Client: The target is the bacterial transcription elongation factor GreA: MSKKHLLTQEGLEKLKKELDLLTGQRRKEVIERIQEAVAHGDLSENADYAQAKEEQSFIEGRIQELEEILKNAEIIKAGGHSNIVTVGSTVKVHANGSERSYTIVGSNEANPAAGKISNESVVGQKLLGSKRGDKVSIETPGGKSMYEVLEIS

The starting binder is: MSERRVRELFELLLRKMRQAIRRGDFEEFKEYFREYLELGSRNPRIEKEMDREYESVLRMYNRAKRRAAAQ

Predicted starting complex, target first:
């Protein structure tokens, strides 16, 4: 079973809303679609039935995943003033001649386009535990790059 | 909410669905079928154990519906 899932308060609320939608409206809708497909004929050659059962399986799998995440959720605060990079930290680094900022988040909140990287990603893993002034070597598809930690917030 | 109790509920619903089919009461069948699907959505592993009998009940239903439509 999974370990603790690190979430911001906003992330927690977003996942709760998704779970509510799935367990309420979406679950009911797919059950109705299955019933309608059955009413129309032979199940062995019924694409609507097969599709609806597939959607039910997806919905129930997502519900189970969300329930596990929420059961093991641990709330983190953004913007800590720590000496060490932790989940929830925003880290300014110097790499490849430029400065970049990454916010380390749990995998369920990752959004690379917004600078939110997973604590389980290669970059996230290497930055965790670092201090200001540390230089870490990170393997990327383009080769090894040196990242220097400039600021932790 | 033991697994034994859940299995008993699945079996009861399958019996009720069959009984509704034999009576030709397709609205009653739909009500029990909805309950079956709702129970299954919360208990997918145990629902899978019922698949053989479930498919038999649905074939029985489709046969009964075709006979009713031919009249």
């Amino acid at each position: 079973m999974s370990k603790k899932h690190l979430l911001t308060q906003e992330g927690l609320e977003k996942l709760k809303k998704e779970l509510d939608l799935l367990t309420g409206q979406r679950r009911k809708e797919v059950i109705e679609r299955i019933q309608e497909a059955v009413a129309h004929g032979d199940l062995s050659e019924n694409a609507d039935y097969a599709q609806a059962k597939e959607e039910q399986s997806f919905i129930e799998g997502r519900i189970q995943e969300l329930e596990e995440i929420l059961k093991n959720a641990e709330i983190i605060k953004a913007g800590g003033h720590s000496n060490i990079v932790t989940v929830g930290s925003t880290v300014k680094v110097h790499a490849n001649g430029s400065e970049r900022s990454y916010t380390i988040v749990g995998s369920n909140e990752a959004n690379p386009a917004a600078g939110k990287i997973s604590n389980e990603s290669v970059v996230g893993q290497k930055l965790l535990g670092s201090k200001r002034g540390d230089k870490v070597s990170i393997e990327t598809p383009g080769g090894k790059s040196m990242y220097e930690v400039l600021e932790i917030s | 909410m033991s697994e034994r109790r859940v299995r008993e509920l699945f079996e009861l619903l399958l019996r009720k669905m069959r009984q509704a089919i034999r009576r030709g009461d397709f609205e009653e069948f739909k009500e029990y079928f909805r309950e079956y699907l709702e129970l299954g959505s919360r208990n997918p592993r145990i629902e899978k154990e019922m698949d053989r009998e479930y498919e038999s009940v649905l074939r029985m239903y489709n046969r009964a519906k075709r006979r009713a439509a031919a009249q």

Consultant: Every structure and binding outcome here comes from computation, not experiment.

Client: The first step is Y61V+N62M+A69R. Binder Tyr61 rests on target Val38, binder Asn62 hydrogen-bonds to the target's Gly41 backbone, and binder Ala69 has no steady contact. Is binding up, down or flat?

Consultant: Flat, as predicted, so the start remains the working design. Val61 only grazes target Val38, Met62 meets target Gly41 and Leu43, and Arg69 hydrogen-bonds to the target's Ala39 backbone. Gains may offset losses.

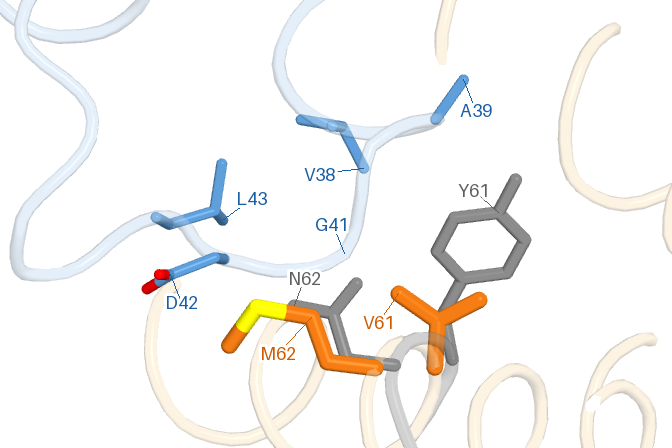
N62M and Y61V near target Val38, Gly41 and Leu43, with old side chains gray, new ones orange and target residues blue. The close-ups each come from a single predicted structure, whose polar contacts are dashed; the text goes by what most predictions agree on, which may be fewer bonds.

Client: Binder Ser41 touches target Arg27 and Glu60, and binder Arg42 sits near that same arginine. Does S41N+R42Y+N62R, which also replaces Asn62, hurt?

Consultant: Yes, predicted binding falls sharply. The binder has no reliable placement, so contacts cannot tell us which change is responsible.

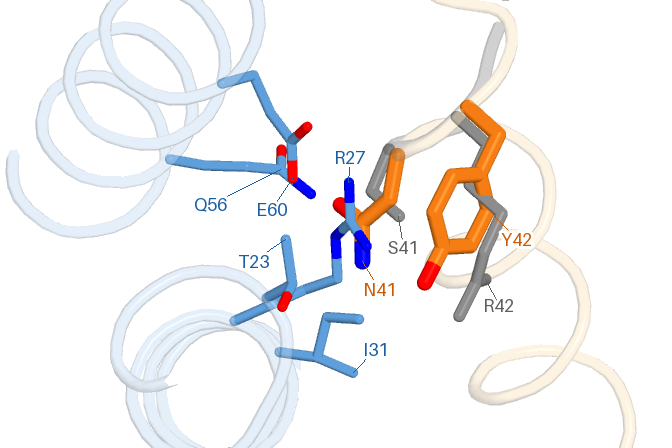
S41N and R42Y overlaid on the earlier pose, near target Arg27 and Glu60.

Client: Next is K30R+S41D+E47A+Y54Q. Besides Ser41, it replaces binder Lys30, whose backbone hydrogen-bonds to target Gln35; Glu47, salt-bridged to target Lys53; and Tyr54, hydrogen-bonded to target Tyr49. Is it a better binder?

Consultant: No, it is predicted to be far poorer, with no dependable pose. Losing the salt bridge could contribute, but that change isn't isolated.

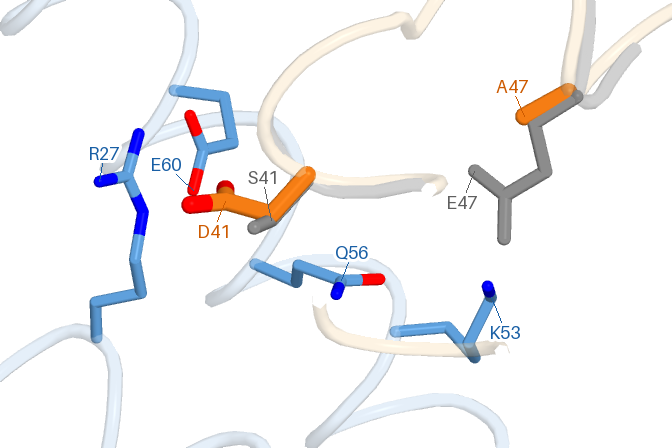
S41D and E47A overlaid on the earlier pose, near target Arg27, Lys53 and Glu60.

Client: Binder Leu58 lies against target Val38 and Leu43. Does L58T leave binding unchanged?

Consultant: No, computed binding goes down. Thr58 keeps target Leu43 but loses Val38, although binder Tyr54 and Tyr61 gain target Leu43 and Ala39, respectively. Shorter, more polar threonine probably fills this hydrophobic patch less well.

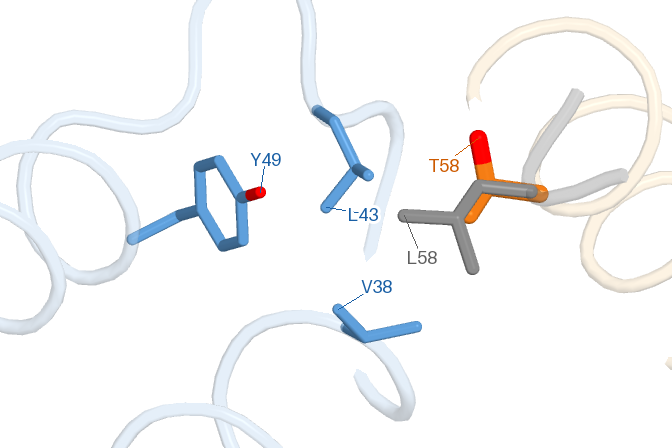
L58T beside target Val38, Leu43 and Tyr49.

Client: Arg34, in the binder's second helix, hydrogen-bonds to target Gln35. Up, down or flat for R34Y?

Consultant: Far down in the prediction, with no trustworthy placement. A rigid ring may be a poor substitute for arginine's flexible, charged reach.

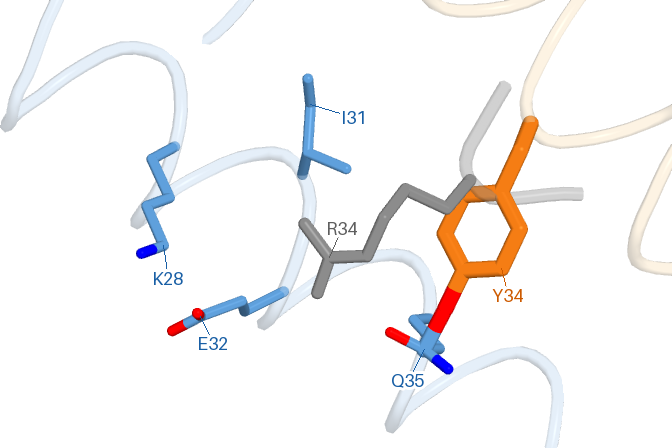
R34Y near target Ile31, Glu32 and Gln35.

Client: R34Q+S41R+Y61G replaces binder side chains touching target Gln35, Arg27, Glu60 and Val38. Does it hurt?

Consultant: Yes, modelled binding suffers greatly, and the pose is uncertain. Losing Arg34, adding positive charge near target Arg27 and putting glycine in a helix are all plausible causes.

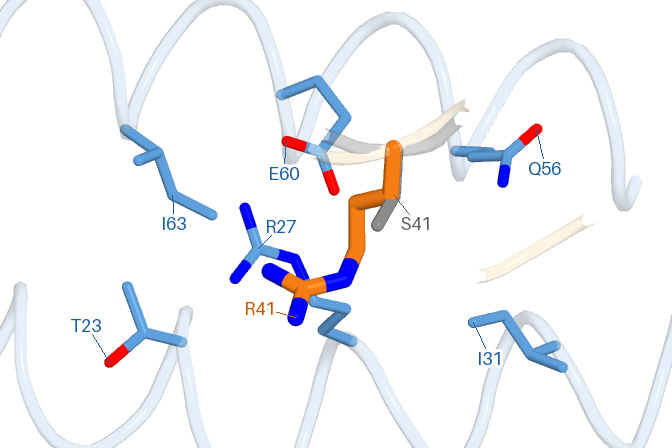
S41R overlaid on the earlier pose, near target Arg27 and Glu60.

Client: E47H alone replaces the binder's salt-bridge partner for target Lys53. Does it beat the working design?

Consultant: No, it is predicted to bind more poorly, and its placement is unreliable. Histidine lacks the negative charge that probably suits this lysine.

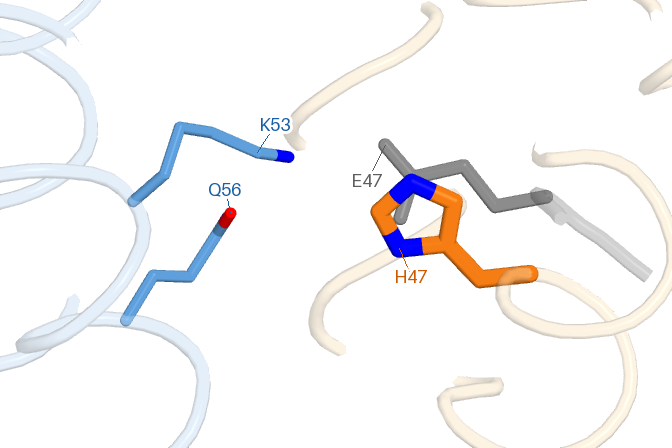
E47H near target Lys53 and Gln56.

Client: Glu55, in the binder's third helix, makes no steady target contact. Does E55M leave binding unchanged?

Consultant: No, predicted binding goes up, and this becomes the working design. Met55 reaches Leu43 in a target loop, probably extending the hydrophobic patch around binder Leu58.

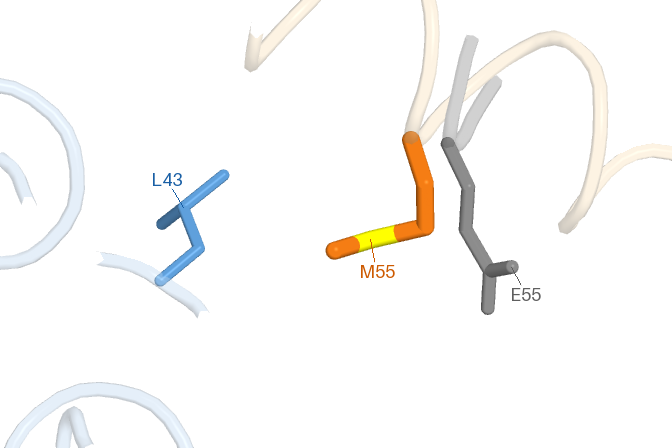
E55M beside target Leu43.

Client: Now F33M+R34K+S41L+R59K. Binder Phe33 contacts target Gln35 and Val38, Arg34 now just brushes target Ile31 and Gln35, Ser41 touches target Glu60, and binder Arg59 has no steady partner. Up, down or flat?

Consultant: Steeply down, by prediction. No convincing pose emerges, so contacts don't explain the loss.

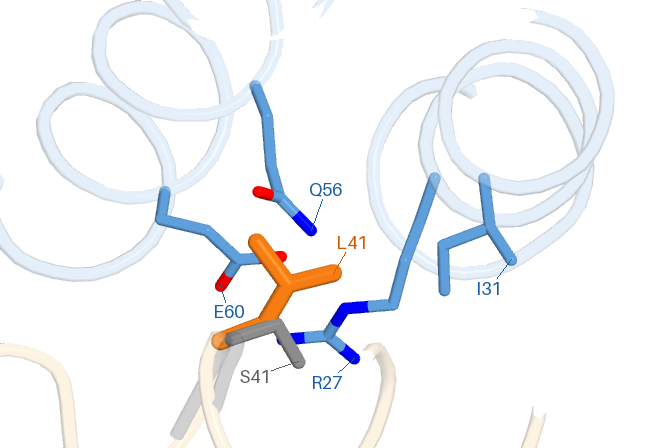
S41L overlaid on the earlier pose, near target Arg27 and Glu60.

Client: Binder Lys30 hydrogen-bonds through its backbone to target Gln35. Does K30A hurt?

Consultant: No, expected binding is essentially unchanged, and the working design stays. Ala30 keeps that bond, which needs no side chain, and binder Arg34 settles against target Gln35.

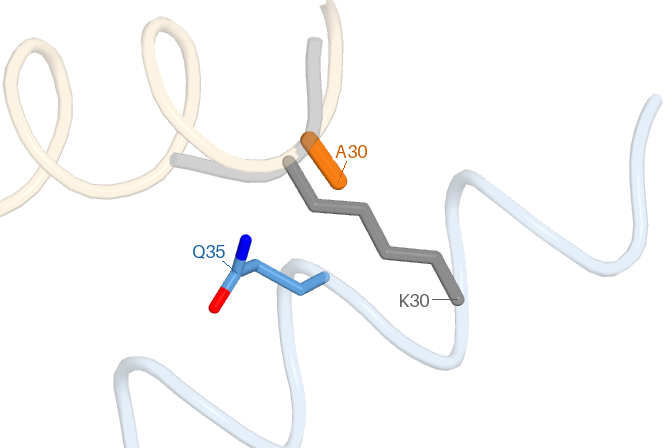
K30A beside target Gln35.

Client: Binder Arg34 only skims target Ile31 and Gln35 in the working design. Is R34L a better binder?

Consultant: No, it is predicted to be much poorer, with no reliable pose. Such light contacts don't explain the drop. Arginine may help through charge or by supporting the binder's own fold.

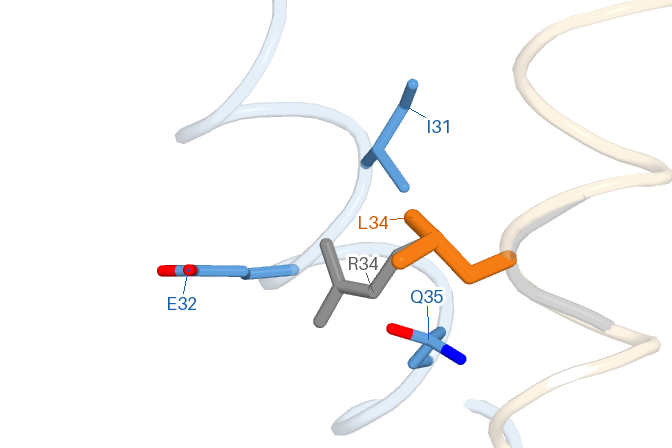
R34L overlaid on the earlier pose, near target Ile31, Glu32 and Gln35.

Client: K30R+S41E+Y54L replaces binder residues contacting target Gln35, Glu60 and Tyr49, respectively. Is binding unchanged?

Consultant: Yes, about the same in the prediction, so nothing carries forward. Arg30 keeps the backbone bond. Glu41 touches target Ile31 and Gln56 and salt-bridges to target Arg27, but sits near the like-charged Glu60. Binder Lys65 gains a hydrogen bond to the target's Ala39 backbone, while Leu54 hardly reaches target Tyr49 and binder Met55 loses target Leu43. These effects may cancel.

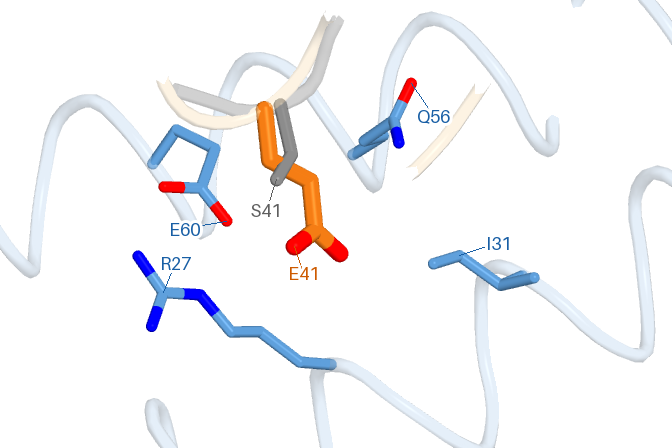
S41E among target Arg27, Ile31, Gln56 and Glu60.

Client: Binder Glu47 pairs with target Lys53, Tyr54 hydrogen-bonds to target Tyr49, and Asn62 now only grazes target Val38 and the adjoining loop. Up, down or flat for E47D+Y54F+N62M?

Consultant: Predicted binding is far down. Asp47 keeps the salt bridge and Met62 meets target Gly41 and Asp42, but Phe54 cannot make the hydrogen bond. Binder Lys30 loses its bond and Met55 loses target Leu43, though binder Arg34 and Leu37 gain contact with target Gln35. The interface may have shifted unfavorably.

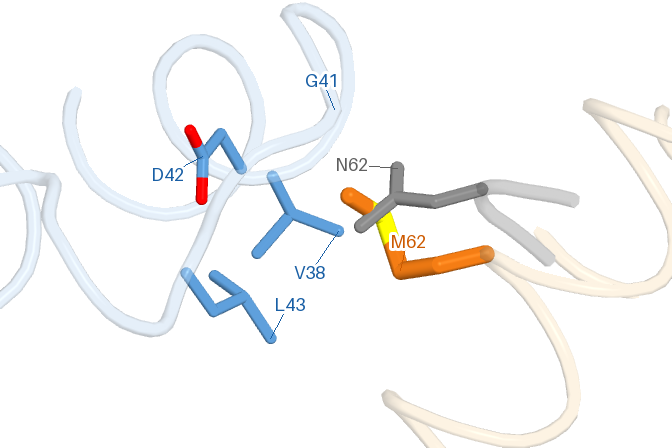
N62M near target Gly41, Asp42 and Leu43.

Client: Binder Ser41 rests against target Glu60. Does S41L alone hurt?

Consultant: Yes, it hurts computed binding, even though Leu41 touches target Arg27 and Glu60, and binder Pro44 also reaches that glutamate. Covering charged groups with a hydrophobic side chain is probably costly.

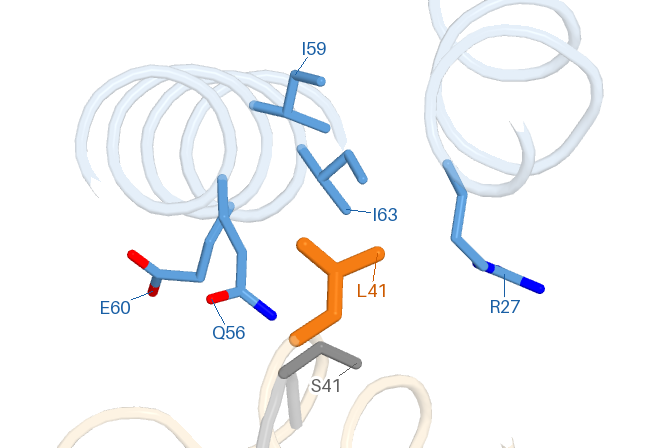
S41L near target Arg27, Gln56 and Glu60.

Client: K30R+Y54L+N62Q changes the binder's hydrogen-bond partners for target Gln35 and Tyr49, plus the asparagine skimming the target loop. Is it better than the working design?

Consultant: Yes, it is the better predicted binder, and all three changes carry forward. Arg30 keeps its backbone bond, leans on target Gln35 and salt-bridges to target Glu36. Leu54 scarcely meets target Tyr49, but binder Met55 now lies against it. Gln62 hydrogen-bonds to the target's Val38 backbone. Glutamine's extra reach may help, though no variant isolates it.

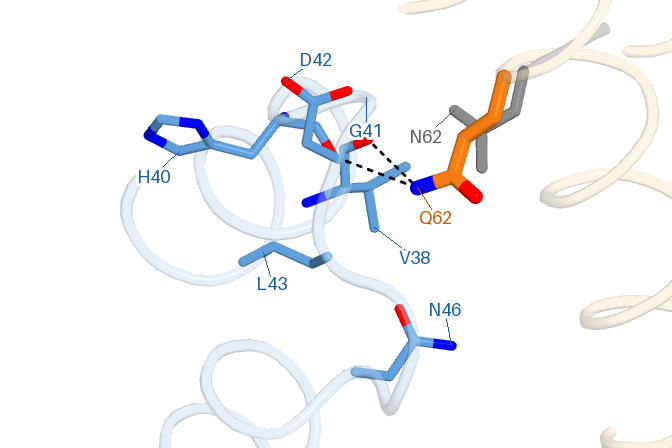
N62Q near target Val38, Gly41 and Leu43.

Client: Consider F33L+S41E+P44G+Y61F. Binder Phe33 touches target Gln35 and Val38, Ser41 touches target Glu60, Pro44 has no steady contact, and Tyr61 rests on target Val38. Is binding unchanged?

Consultant: No, modelled binding goes up, making this the working design. Leu33 and Phe61 both cover target Val38, joined by binder Phe29, while Gly44 has no steady contact. Glu41 salt-bridges to target Arg27 despite nearby Glu60, and binder Arg42 pairs with target Glu67. Charge pairing and hydrophobic packing may share the credit.

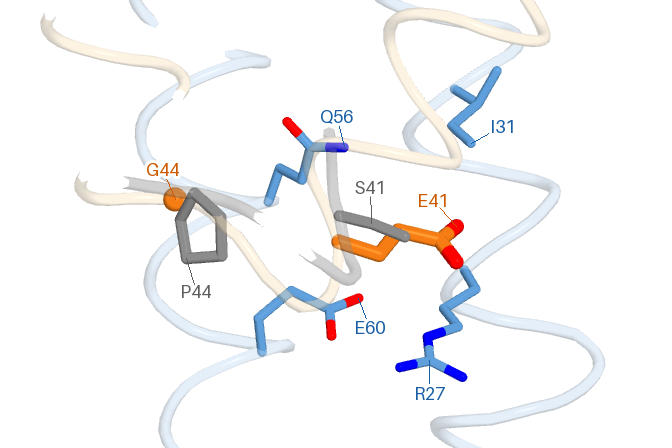
S41E and P44G near target Arg27, Gln56 and Glu60.

Client: Which design is best overall?

Consultant: That one, carrying K30R+F33L+S41E+P44G+Y54L+E55M+Y61F+N62Q. It is predicted to bind far better than the start, with a confidently modelled interface. Its sequence is: MSERRVRELFELLLRKMRQAIRRGDFEEFREYLREYLELGERNGRIEKEMDRELMSVLRMFQRAKRRAAAQ

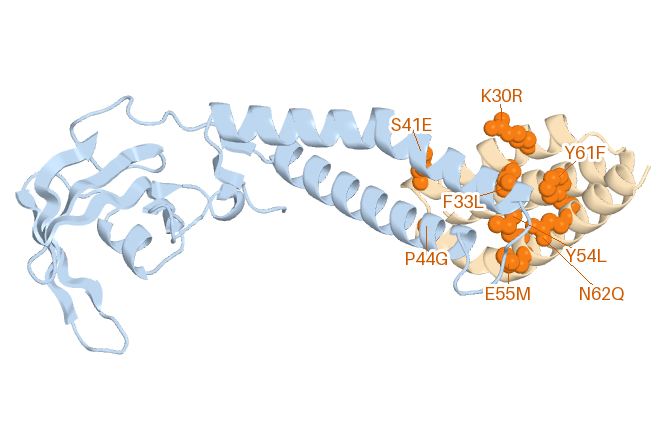
The whole final complex, with the target pale blue, the binder pale orange and side chains that differ from the start as orange spheres.

Client: What does this target want from a binder?

Consultant: The predictions favor a hydrophobic center. Binder Phe29, Leu33, Leu58 and Phe61 surround target Val38, binder Met55 and Leu58 cover target Leu43 and Tyr49, and binder Leu37 meets target Ile31 and Ile34. Single changes directly support methionine at 55 and leucine at 58.

Around that center, they favor polar partners: an acid at binder position 47 for target Lys53 and, on evidence from combined changes only, Glu41 for target Arg27 and Gln62 for the target's Val38 backbone. Binder Arg42 and Lys65 add links to target Glu67 and Ala39. Binder position 30 holds target Gln35 through its backbone and tolerates alanine or arginine.

They also favor keeping binder Arg34, since every variant replacing it fares far worse, despite its modest contacts. Avoid threonine at 58, histidine at 47 and leucine at 41, where added contact with charged target residues comes with weaker predicted binding.